The target was arsenate reductase (glutaredoxin) from candidate-phyla bacteria.

Target sequence: MNTEFTLWHNPRCTKSRETLQILKDNNKNPIIREYLKDKPSESEIFNILELLKIDTNNKNEVLTIVRQKEKFWNSENIILSELSAKEIIEKLGEFPKGIQRPICIKNNTIAVIGRPPENILPLL

Starting nanobody, numbered sequentially along the chain: EVQLVESGGGLVQAGGSLRLFCAASGFTLSNSFSAWLRQAPGKRREWVALISEDGTKDYADSVKDRFTISRDNAKNTVSLQMNSLKPEDTAIYFCARVRRFDDVLWGQGTQVTVSS

Folding the sequences together gives this model.
Amino acid sequence: MNTEFTLWHNPRCTKSRETLQILKDNNKNPIIREYLKDKPSESEIFNILELLKIDTNNKNEVLTIVRQKEKFWNSENIILSELSAKEIIEKLGEFPKGIQRPICIKNNTIAVIGRPPENILPLL
Amino acid sequence: EVQLVESGGGLVQAGGSLRLFCAASGFTLSNSFSAWLRQAPGKRREWVALISEDGTKDYADSVKDRFTISRDNAKNTVSLQMNSLKPEDTAIYFCARVRRFDDVLWGQGTQVTVSS
């Protein structure tokens, strides 16, 4: 089976559901990656960062995929400002709810964050 | 103040070529994906080509090997070279910018008409 799209999806997130609906309205059948149910490996996170064209050595770019205002950072005593880019990526593997969603992947070559969901339209 | 403006559309005979341009003002194209899409009368808007910020390119199967997307960072433009044009390429062509956490920015479109 040749799959054109994969969506990193949280069904409890409105933006994620809206992005999925856009794909369906355009007759696309994405593979749904529920990254909160099946944690991504560090390797999978590096791959998604490359698809998003994020420099994994640039902390500010890595932080664009981090949900920085999540309260769990404080309760886990994680201070993002004190971490390196590599350390932040490691924390995203440990705490995947810190990963921004949805992420729409086209042909396993290019990815876009669906915030707003309409950001995926140029890929369709 | 932020906008994309397409140009270069027109009437061309089948088998001919056109080059479309998309000029960005108020922002730089090098930090975002740029795309060309088209909409023929009575049809859905369809994706044609894209170029990522690092220069990675992709094309719809229907235009592969005939169309080439390019970006000129110095001129802040994206272009679409369209060769071996067919009547079915007749459409309004739109450029779009996708940037992380920003709304998609659309141009107003430029008409391409390919006569047989």
């Amino acid at each position: 089976m040749n799959t054109e799209f994969t969506l990193w999806h949280n069904p409890r997130c409105t933006k994620s559901r809206e992005t999925l609906q856009i794909l369906k309205d355009n007759n696309k059948n994405p593979i749904i990656r529920e990254y909160l149910k099946d944690k991504p490996s560090e390797s999978e996170i590096f791959n998604i960062l490359e698809l998003l064209k994020i420099d994994t050595n640039n902390k500010n770019e890595v932080l664009t995929i981090v949900r920085q205002k999540e309260k769990f950072w404080n309760s886990e005593n994680i201070i993002l400002s004190e971490l390196s880019a590599k350390e932040i990526i490691e924390k995203l593997g440990e705490f995947p709810k810190g990963i921004q969603r949805p992420i729409c992947i086209k042909n396993n070559t290019i990815a876009v964050i669906g915030r707003p969901p309409e950001n995926i339209l140029p890929l369709l | 103040e932020v906008q994309l403006v397409e140009s270069g559309g027109g009437l061309v005979q089948a088998g001919g070529s056109l080059r479309l341009f998309c000029a960005a003002s108020g922002f730089t194209l090098s930090n975002s994906f740029s795309a060309w899409l088209r909409q023929a009368p009575g049809k859905r808007r369809e994706w044609v080509a894209l170029i990522s910020e690092d220069g990675t390119k992709d094309y719809a199967d229907s235009v592969k090997d005939r169309f080439t997307i390019s970006r000129d960072n110095a001129k802040n433009t994206v272009s679409l070279q369209m060769n071996s044009l067919k009547p079915e390429d007749t459409a309004i062509y739109f450029c779009a910018r996708v940037r992380r956490f920003d709304d998609v920015l659309w141009g107003q479109g430029t008409q391409v008409t390919v006569s047989s």

Every structure and binding outcome here was computed, not measured.

Round 1 checked Leu50Ile+Phe101Arg+Val104Asp in silico, and it looked like a downgrade. Neither this variant, altered in CDR2 and CDR3, nor the starting nanobody docked convincingly, so there were no contacts to explain the difference. The start remained the parent sequence.

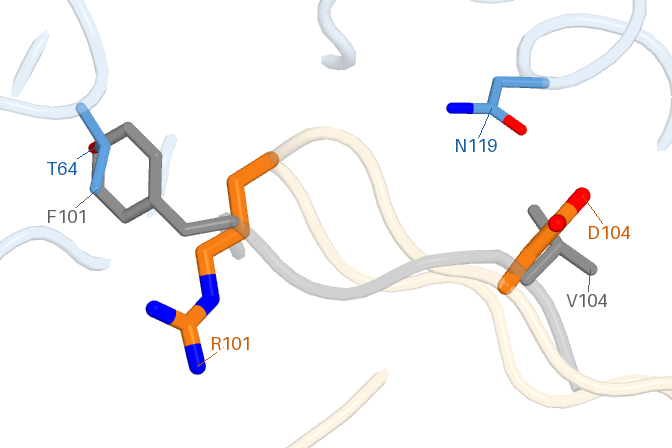
Phe101Arg+Val104Asp near target Thr64 and Asn119, with the old binder overlaid on the new pose, old side chains gray, new ones orange and target residues blue. These views use one predicted model apiece and draw its polar contacts as dashes; a bond that most other predictions lack is treated as absent in the text.

In round 2, the Leu50Tyr+Ser52Ile+Phe101Lys variant was predicted to associate less readily than the parent sequence. Larger side chains in CDR2 and a positive charge in CDR3 still gave no dependable placement on the target.

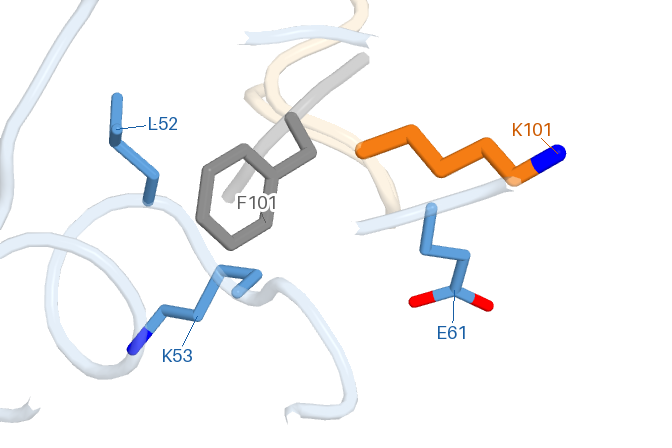
Phe101Lys near target Leu52, Lys53 and Glu61, with the old binder overlaid on the new pose.

Round 3's Ala96Asp+Val104His seemed to hurt predicted binding. Both substitutions made nonpolar CDR3 positions polar, but the docking stayed too uncertain to say why that mattered.

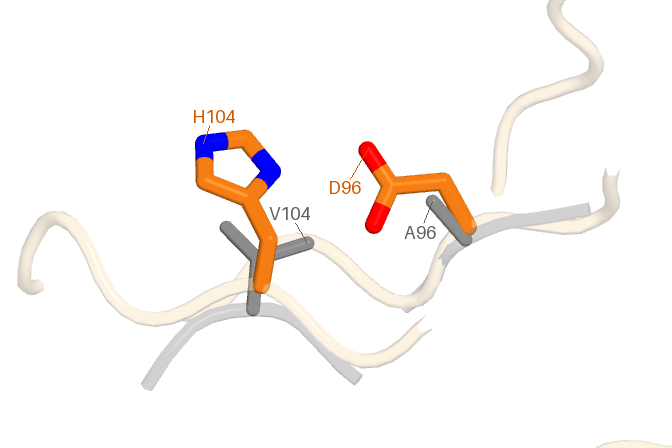
Ala96Asp+Val104His, with the old binder overlaid on the new pose and no target residue close enough to draw.

Round 4 tested Asp58Glu+Phe101Thr, a computed upgrade. A credible complex appeared, with the longer Glu58 in CDR2 hydrogen-bonding to target Thr109 and Thr101 in CDR3 just grazing target Arg115. Extra reach or the removal of a bulky ring may have helped, though their effects could not be separated. The variant became the parent sequence.

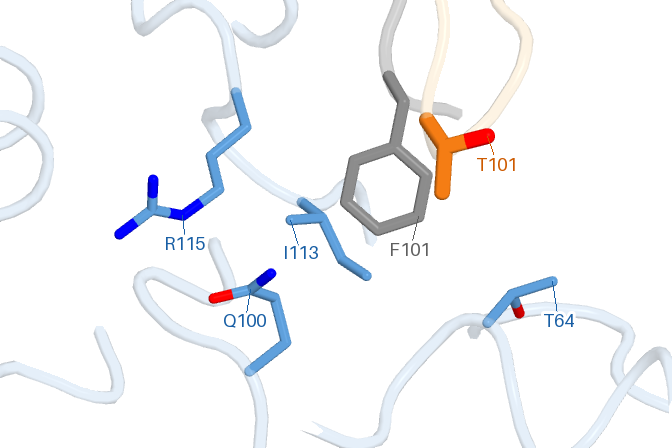
Phe101Thr with target Thr64, Gln100, Ile113 and Arg115.

In round 5, Val98Arg was predicted to associate far less readily than the parent sequence. The CDR3 valine had rested against target Val112, on a strand, and Pro122, in the C-terminal helix. With arginine, the complex lost its defined arrangement, probably because this greasy patch could not accommodate a long, charged side chain. Val98 stayed.

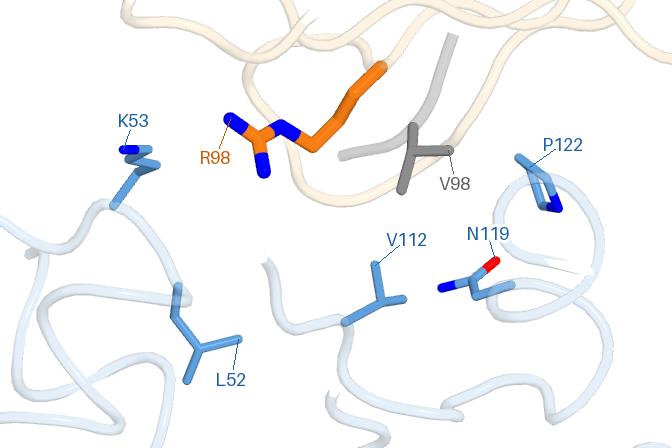
Val98Arg overlaid on the earlier pose, with target Leu52, Lys53, Val112, Asn119 and Pro122.

Round 6's Asp102Gly appeared to help greatly in the predictions. This CDR3 position made a backbone hydrogen bond to target Asn119 both before and after, but its neighbors rearranged. Binder Arg100 switched its hydrogen bond from the backbone of target Leu52 to that of Leu51 and paired backbones with target Ile113. It also took over from binder Phe33 and Val98 in packing against target Val112. Glycine's flexibility, or the loss of a charge, plausibly let the loop settle closer. Gly102 was carried forward.

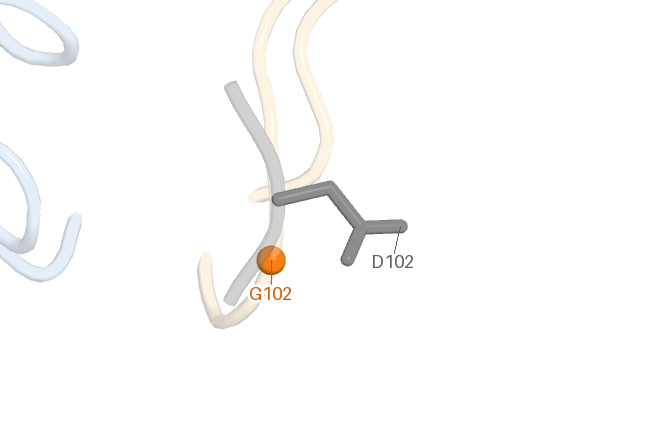
Asp102Gly, with no target residue close enough to draw.

Round 7 checked Arg100Tyr+Thr101Leu+Val104Tyr, and it looked like a large downgrade in silico. In the parent sequence, these CDR3 residues had covered a broad surface: Arg100 lay against target Leu52, Lys53 and Val112, Thr101 against target Leu52, Ile54 and Ile113, and Val104 against target Asn119 and Pro122. The variant had no reliable docking. The bulkier set may have overfilled the site, but no single substitution could be blamed.

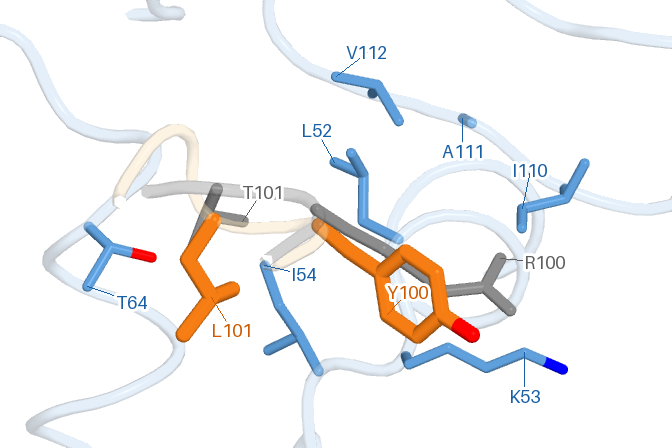
Arg100Tyr+Thr101Leu with target Leu52, Lys53, Ile54, Thr64 and Ile110 through Val112.

In round 8, the Phe33Leu variant was predicted to associate more readily than the parent sequence and replaced it. Phenylalanine in CDR1 had touched target Ile110 and Leu123, whereas leucine kept only Ile110. Meanwhile, binder Val98 regained target Val112 in place of Arg100, and binder Ala96 met target Pro122. Shedding the ring apparently let CDR3 pack better, even though Arg100 now sat near the similarly charged target Lys53.

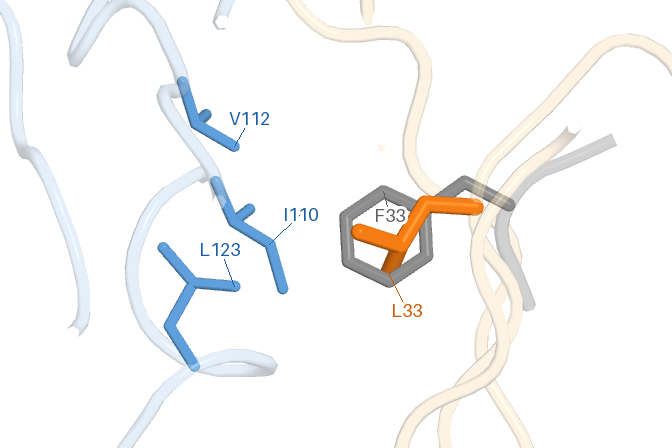
Phe33Leu with target Ile110, Val112 and Leu123.

Round 9's Leu50Tyr seemed to do little for predicted binding. The CDR2 side chain traded packing on target Lys106 and Leu123 for packing on Ile110. Binder Glu58 lost a hydrogen bond to target Asn107, while Arg100 escaped its close approach to target Lys53. The gains and losses may have cancelled, and the parent sequence kept Leu50.

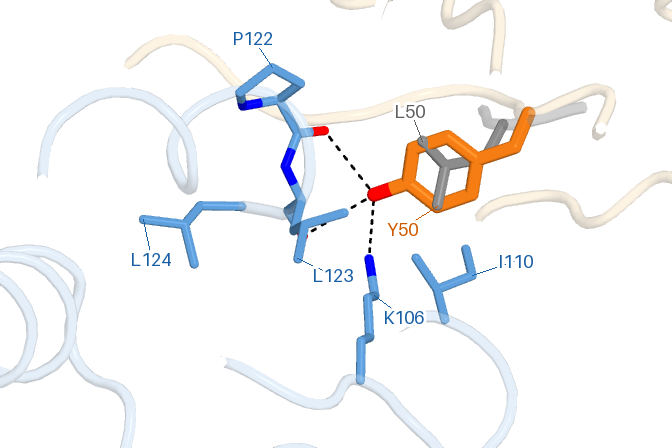
Leu50Tyr with target Lys106, Ile110, Pro122, Leu123 and Leu124.

Round 10 tried Leu33Ile+Thr101Ile, a steep computed downgrade. Binder Ile33 still touched target Ile110, but position 101 exchanged packing on target Leu52 and Ile113 for packing on Ile54 and Glu61 and a backbone bond to Leu52. The whole nanobody shifted, bringing its Leu37 and Arg45 onto target Leu121 and pulling its framework Trp47 away from target Lys106, Leu123 and Leu124. These contacts did not clearly explain so large a drop, and the pair was discarded.

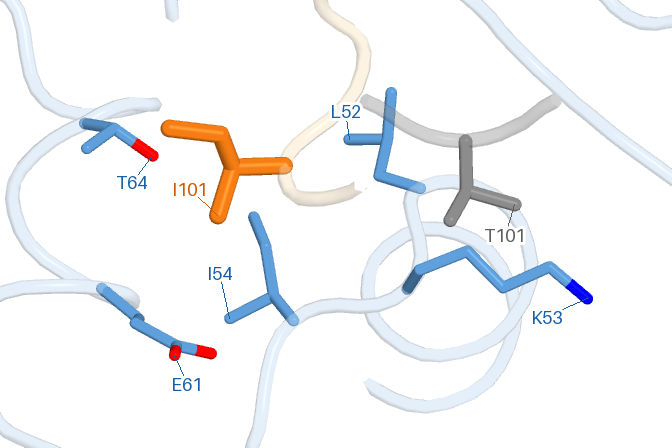
Thr101Ile with target Leu52, Lys53, Ile54, Glu61 and Thr64, the old binder overlaid on the new pose.

In round 11, Glu58Ser was predicted to associate about as readily as the parent sequence. Glutamate had hydrogen-bonded to target Asn107 and Thr109, while the short serine made no lasting contact. Those bonds were perhaps worth little, as exposed ones often are, or their loss was offset when binder Arg100 eased away from target Lys53. Glu58 was retained.

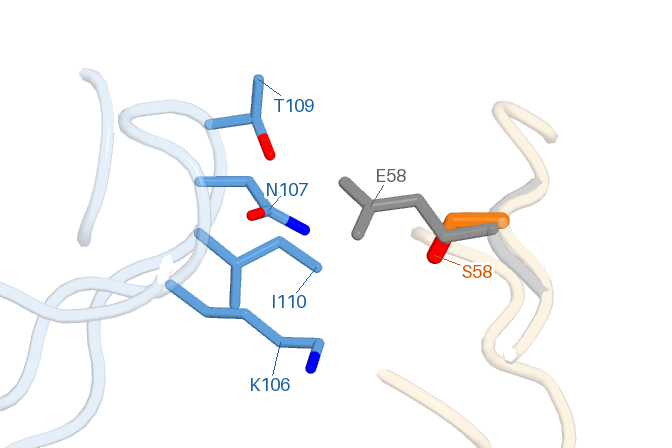
Glu58Ser with target Lys106, Asn107, Thr109 and Ile110.

Round 12's Leu33Phe+Glu58Tyr seemed to hurt predicted binding badly. The restored Phe33 reached beyond target Ile110 to Val112 and Leu123, and Tyr58 replaced the glutamate's hydrogen bonds with packing on target Thr109 and Ile110. Binder Val98 lost hold of target Val112. That mirrored round 8 and suggested crowding around the strand, though the tyrosine's share was unknown. The parent sequence stood.

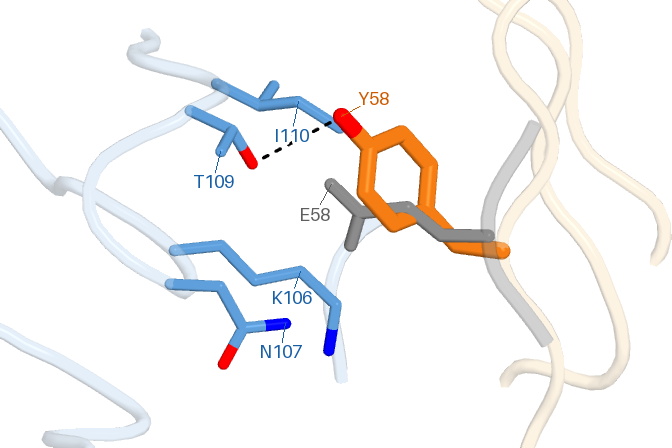
Glu58Tyr with target Lys106, Asn107, Thr109 and Ile110.

Round 13 checked Glu58Asp+Arg100Tyr+Thr101Ser in silico, and it came out as a downgrade. Binder Asp58 kept the bond to target Asn107 but not Thr109. Tyr100 moved onto target Ile54 and Thr64, giving up the arginine's bonds to the target backbone at Leu51, Ala111 and Ile113. Ser101, lacking threonine's methyl group, no longer packed on target Leu52 and Ile113. A looser CDR3 was a plausible cause, and nothing was kept.

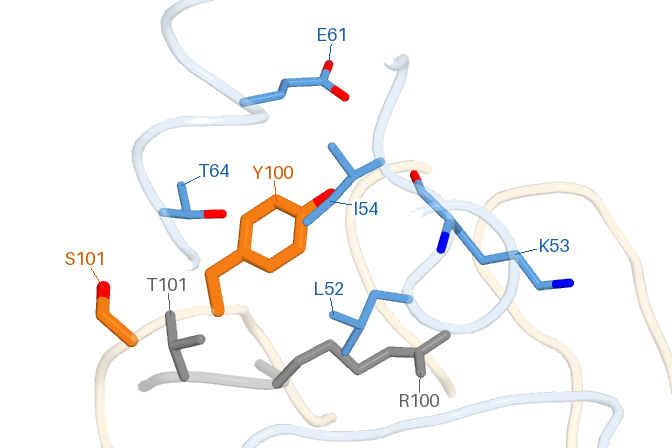
Arg100Tyr+Thr101Ser with target Leu52, Lys53, Ile54, Glu61 and Thr64, the old binder overlaid on the new pose.

In round 14, the Ser34Val+Leu50Arg+Thr56Arg variant was predicted to associate more readily than the parent sequence. Where binder Leu50 had packed on target Lys106 and Leu123, Arg50 hydrogen-bonded to the backbone of target Pro122, Leu123 and Leu124. Arginine suits the exposed carbonyl oxygens at a helix's end, which may have outweighed repulsion from nearby Lys106. The nanobody shifted, setting its Ala35 on target Pro122 and its Leu37 and Arg45 on target Leu121, while its Trp47 left target Lys106 and Leu123. Binder positions 34 and 56 made no consistent contact before or after, but could have acted indirectly. All three substitutions entered the parent sequence.

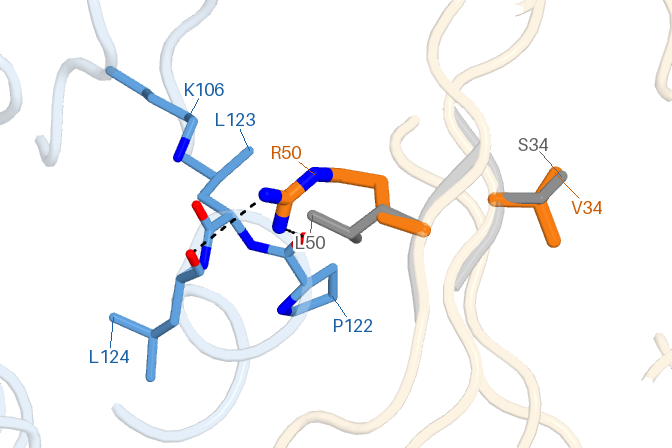
Ser34Val+Leu50Arg with target Lys106, Pro122, Leu123 and Leu124, the old binder overlaid on the new pose.

Round 15's Arg50Ile+Ala96Asp+Thr101Ser appeared to do severe harm in the predictions, leaving no trustworthy complex. Isoleucine could not supply Arg50's hydrogen bonds, and aspartate put a charge where Ala96 had brushed target Pro122. Serine trimmed a threonine that had packed against target Ile54, Glu61 and Thr64. Any of these could have contributed, and all were dropped.

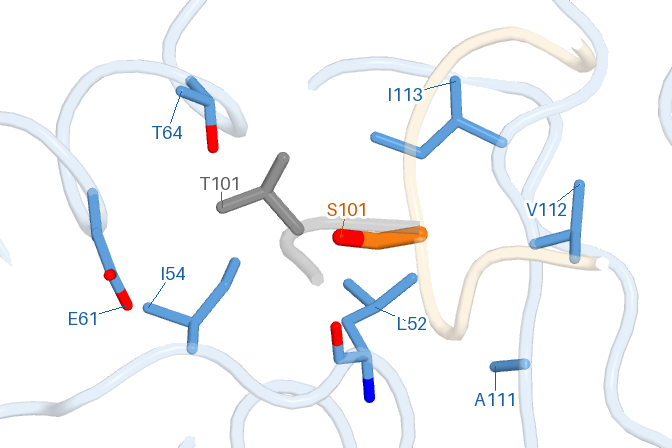
Thr101Ser overlaid on the earlier pose, with target Leu52, Ile54, Glu61, Thr64 and Ala111 through Ile113.

Round 16 tested Arg100Ile, a computed wash. Isoleucine still packed on target Lys53, but lacked the arginine's hydrogen bond to that residue's backbone and its salt bridge to target Glu61. In this pose, packing appeared to be enough, and the parent sequence kept Arg100.

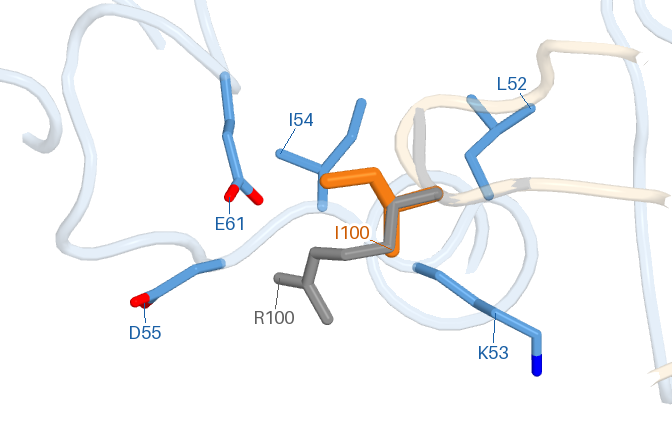
Arg100Ile with target Leu52, Lys53, Ile54, Asp55 and Glu61.

The best design was therefore the one from round 14, carrying Phe33Leu+Ser34Val+Leu50Arg+Thr56Arg+Asp58Glu+Phe101Thr+Asp102Gly. It had a confidently modelled interface and was predicted to bind far better than the start.

Final sequence: EVQLVESGGGLVQAGGSLRLFCAASGFTLSNSLVAWLRQAPGKRREWVARISEDGRKEYADSVKDRFTISRDNAKNTVSLQMNSLKPEDTAIYFCARVRRTGDVLWGQGTQVTVSS

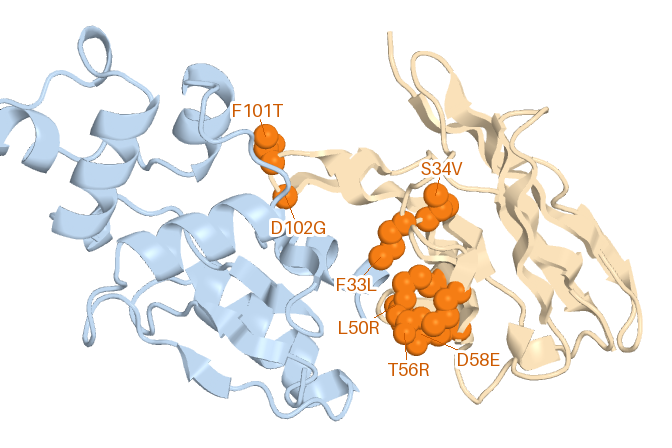
The final complex, with the target pale blue, the binder pale orange and side chains that differ from the start as orange spheres.

The predictions favor a binder that covers this target's nonpolar strand and C-terminal helix with modestly sized hydrophobic side chains. Binder Leu33, Val98 and Val104 covered target Ile110 and Val112, while binder Ala35, Leu37, Arg45, Trp47 and Trp106 enclosed target Leu121, Pro122 and Leu124. In CDR3, they favor glycine at 102, whose backbone bonded to target Leu52 and Ile113 in the final model, beside a compact threonine at 101. Arginine at binder position 50 suited the target's chain end, although its benefit was never isolated.

Modelled salt bridges joined binder Arg44 to target Asp25 and binder Glu53 to target Lys53, but went untested, and the polar side-chain contacts of binder positions 58 and 100 seemed dispensable. The predictions argue against arginine at binder position 98, aspartate at 102 and phenylalanine at 33. Aspartate at 96, tyrosine at 100, and serine, leucine or isoleucine at 101 also deserve caution, though they fared poorly only alongside other substitutions.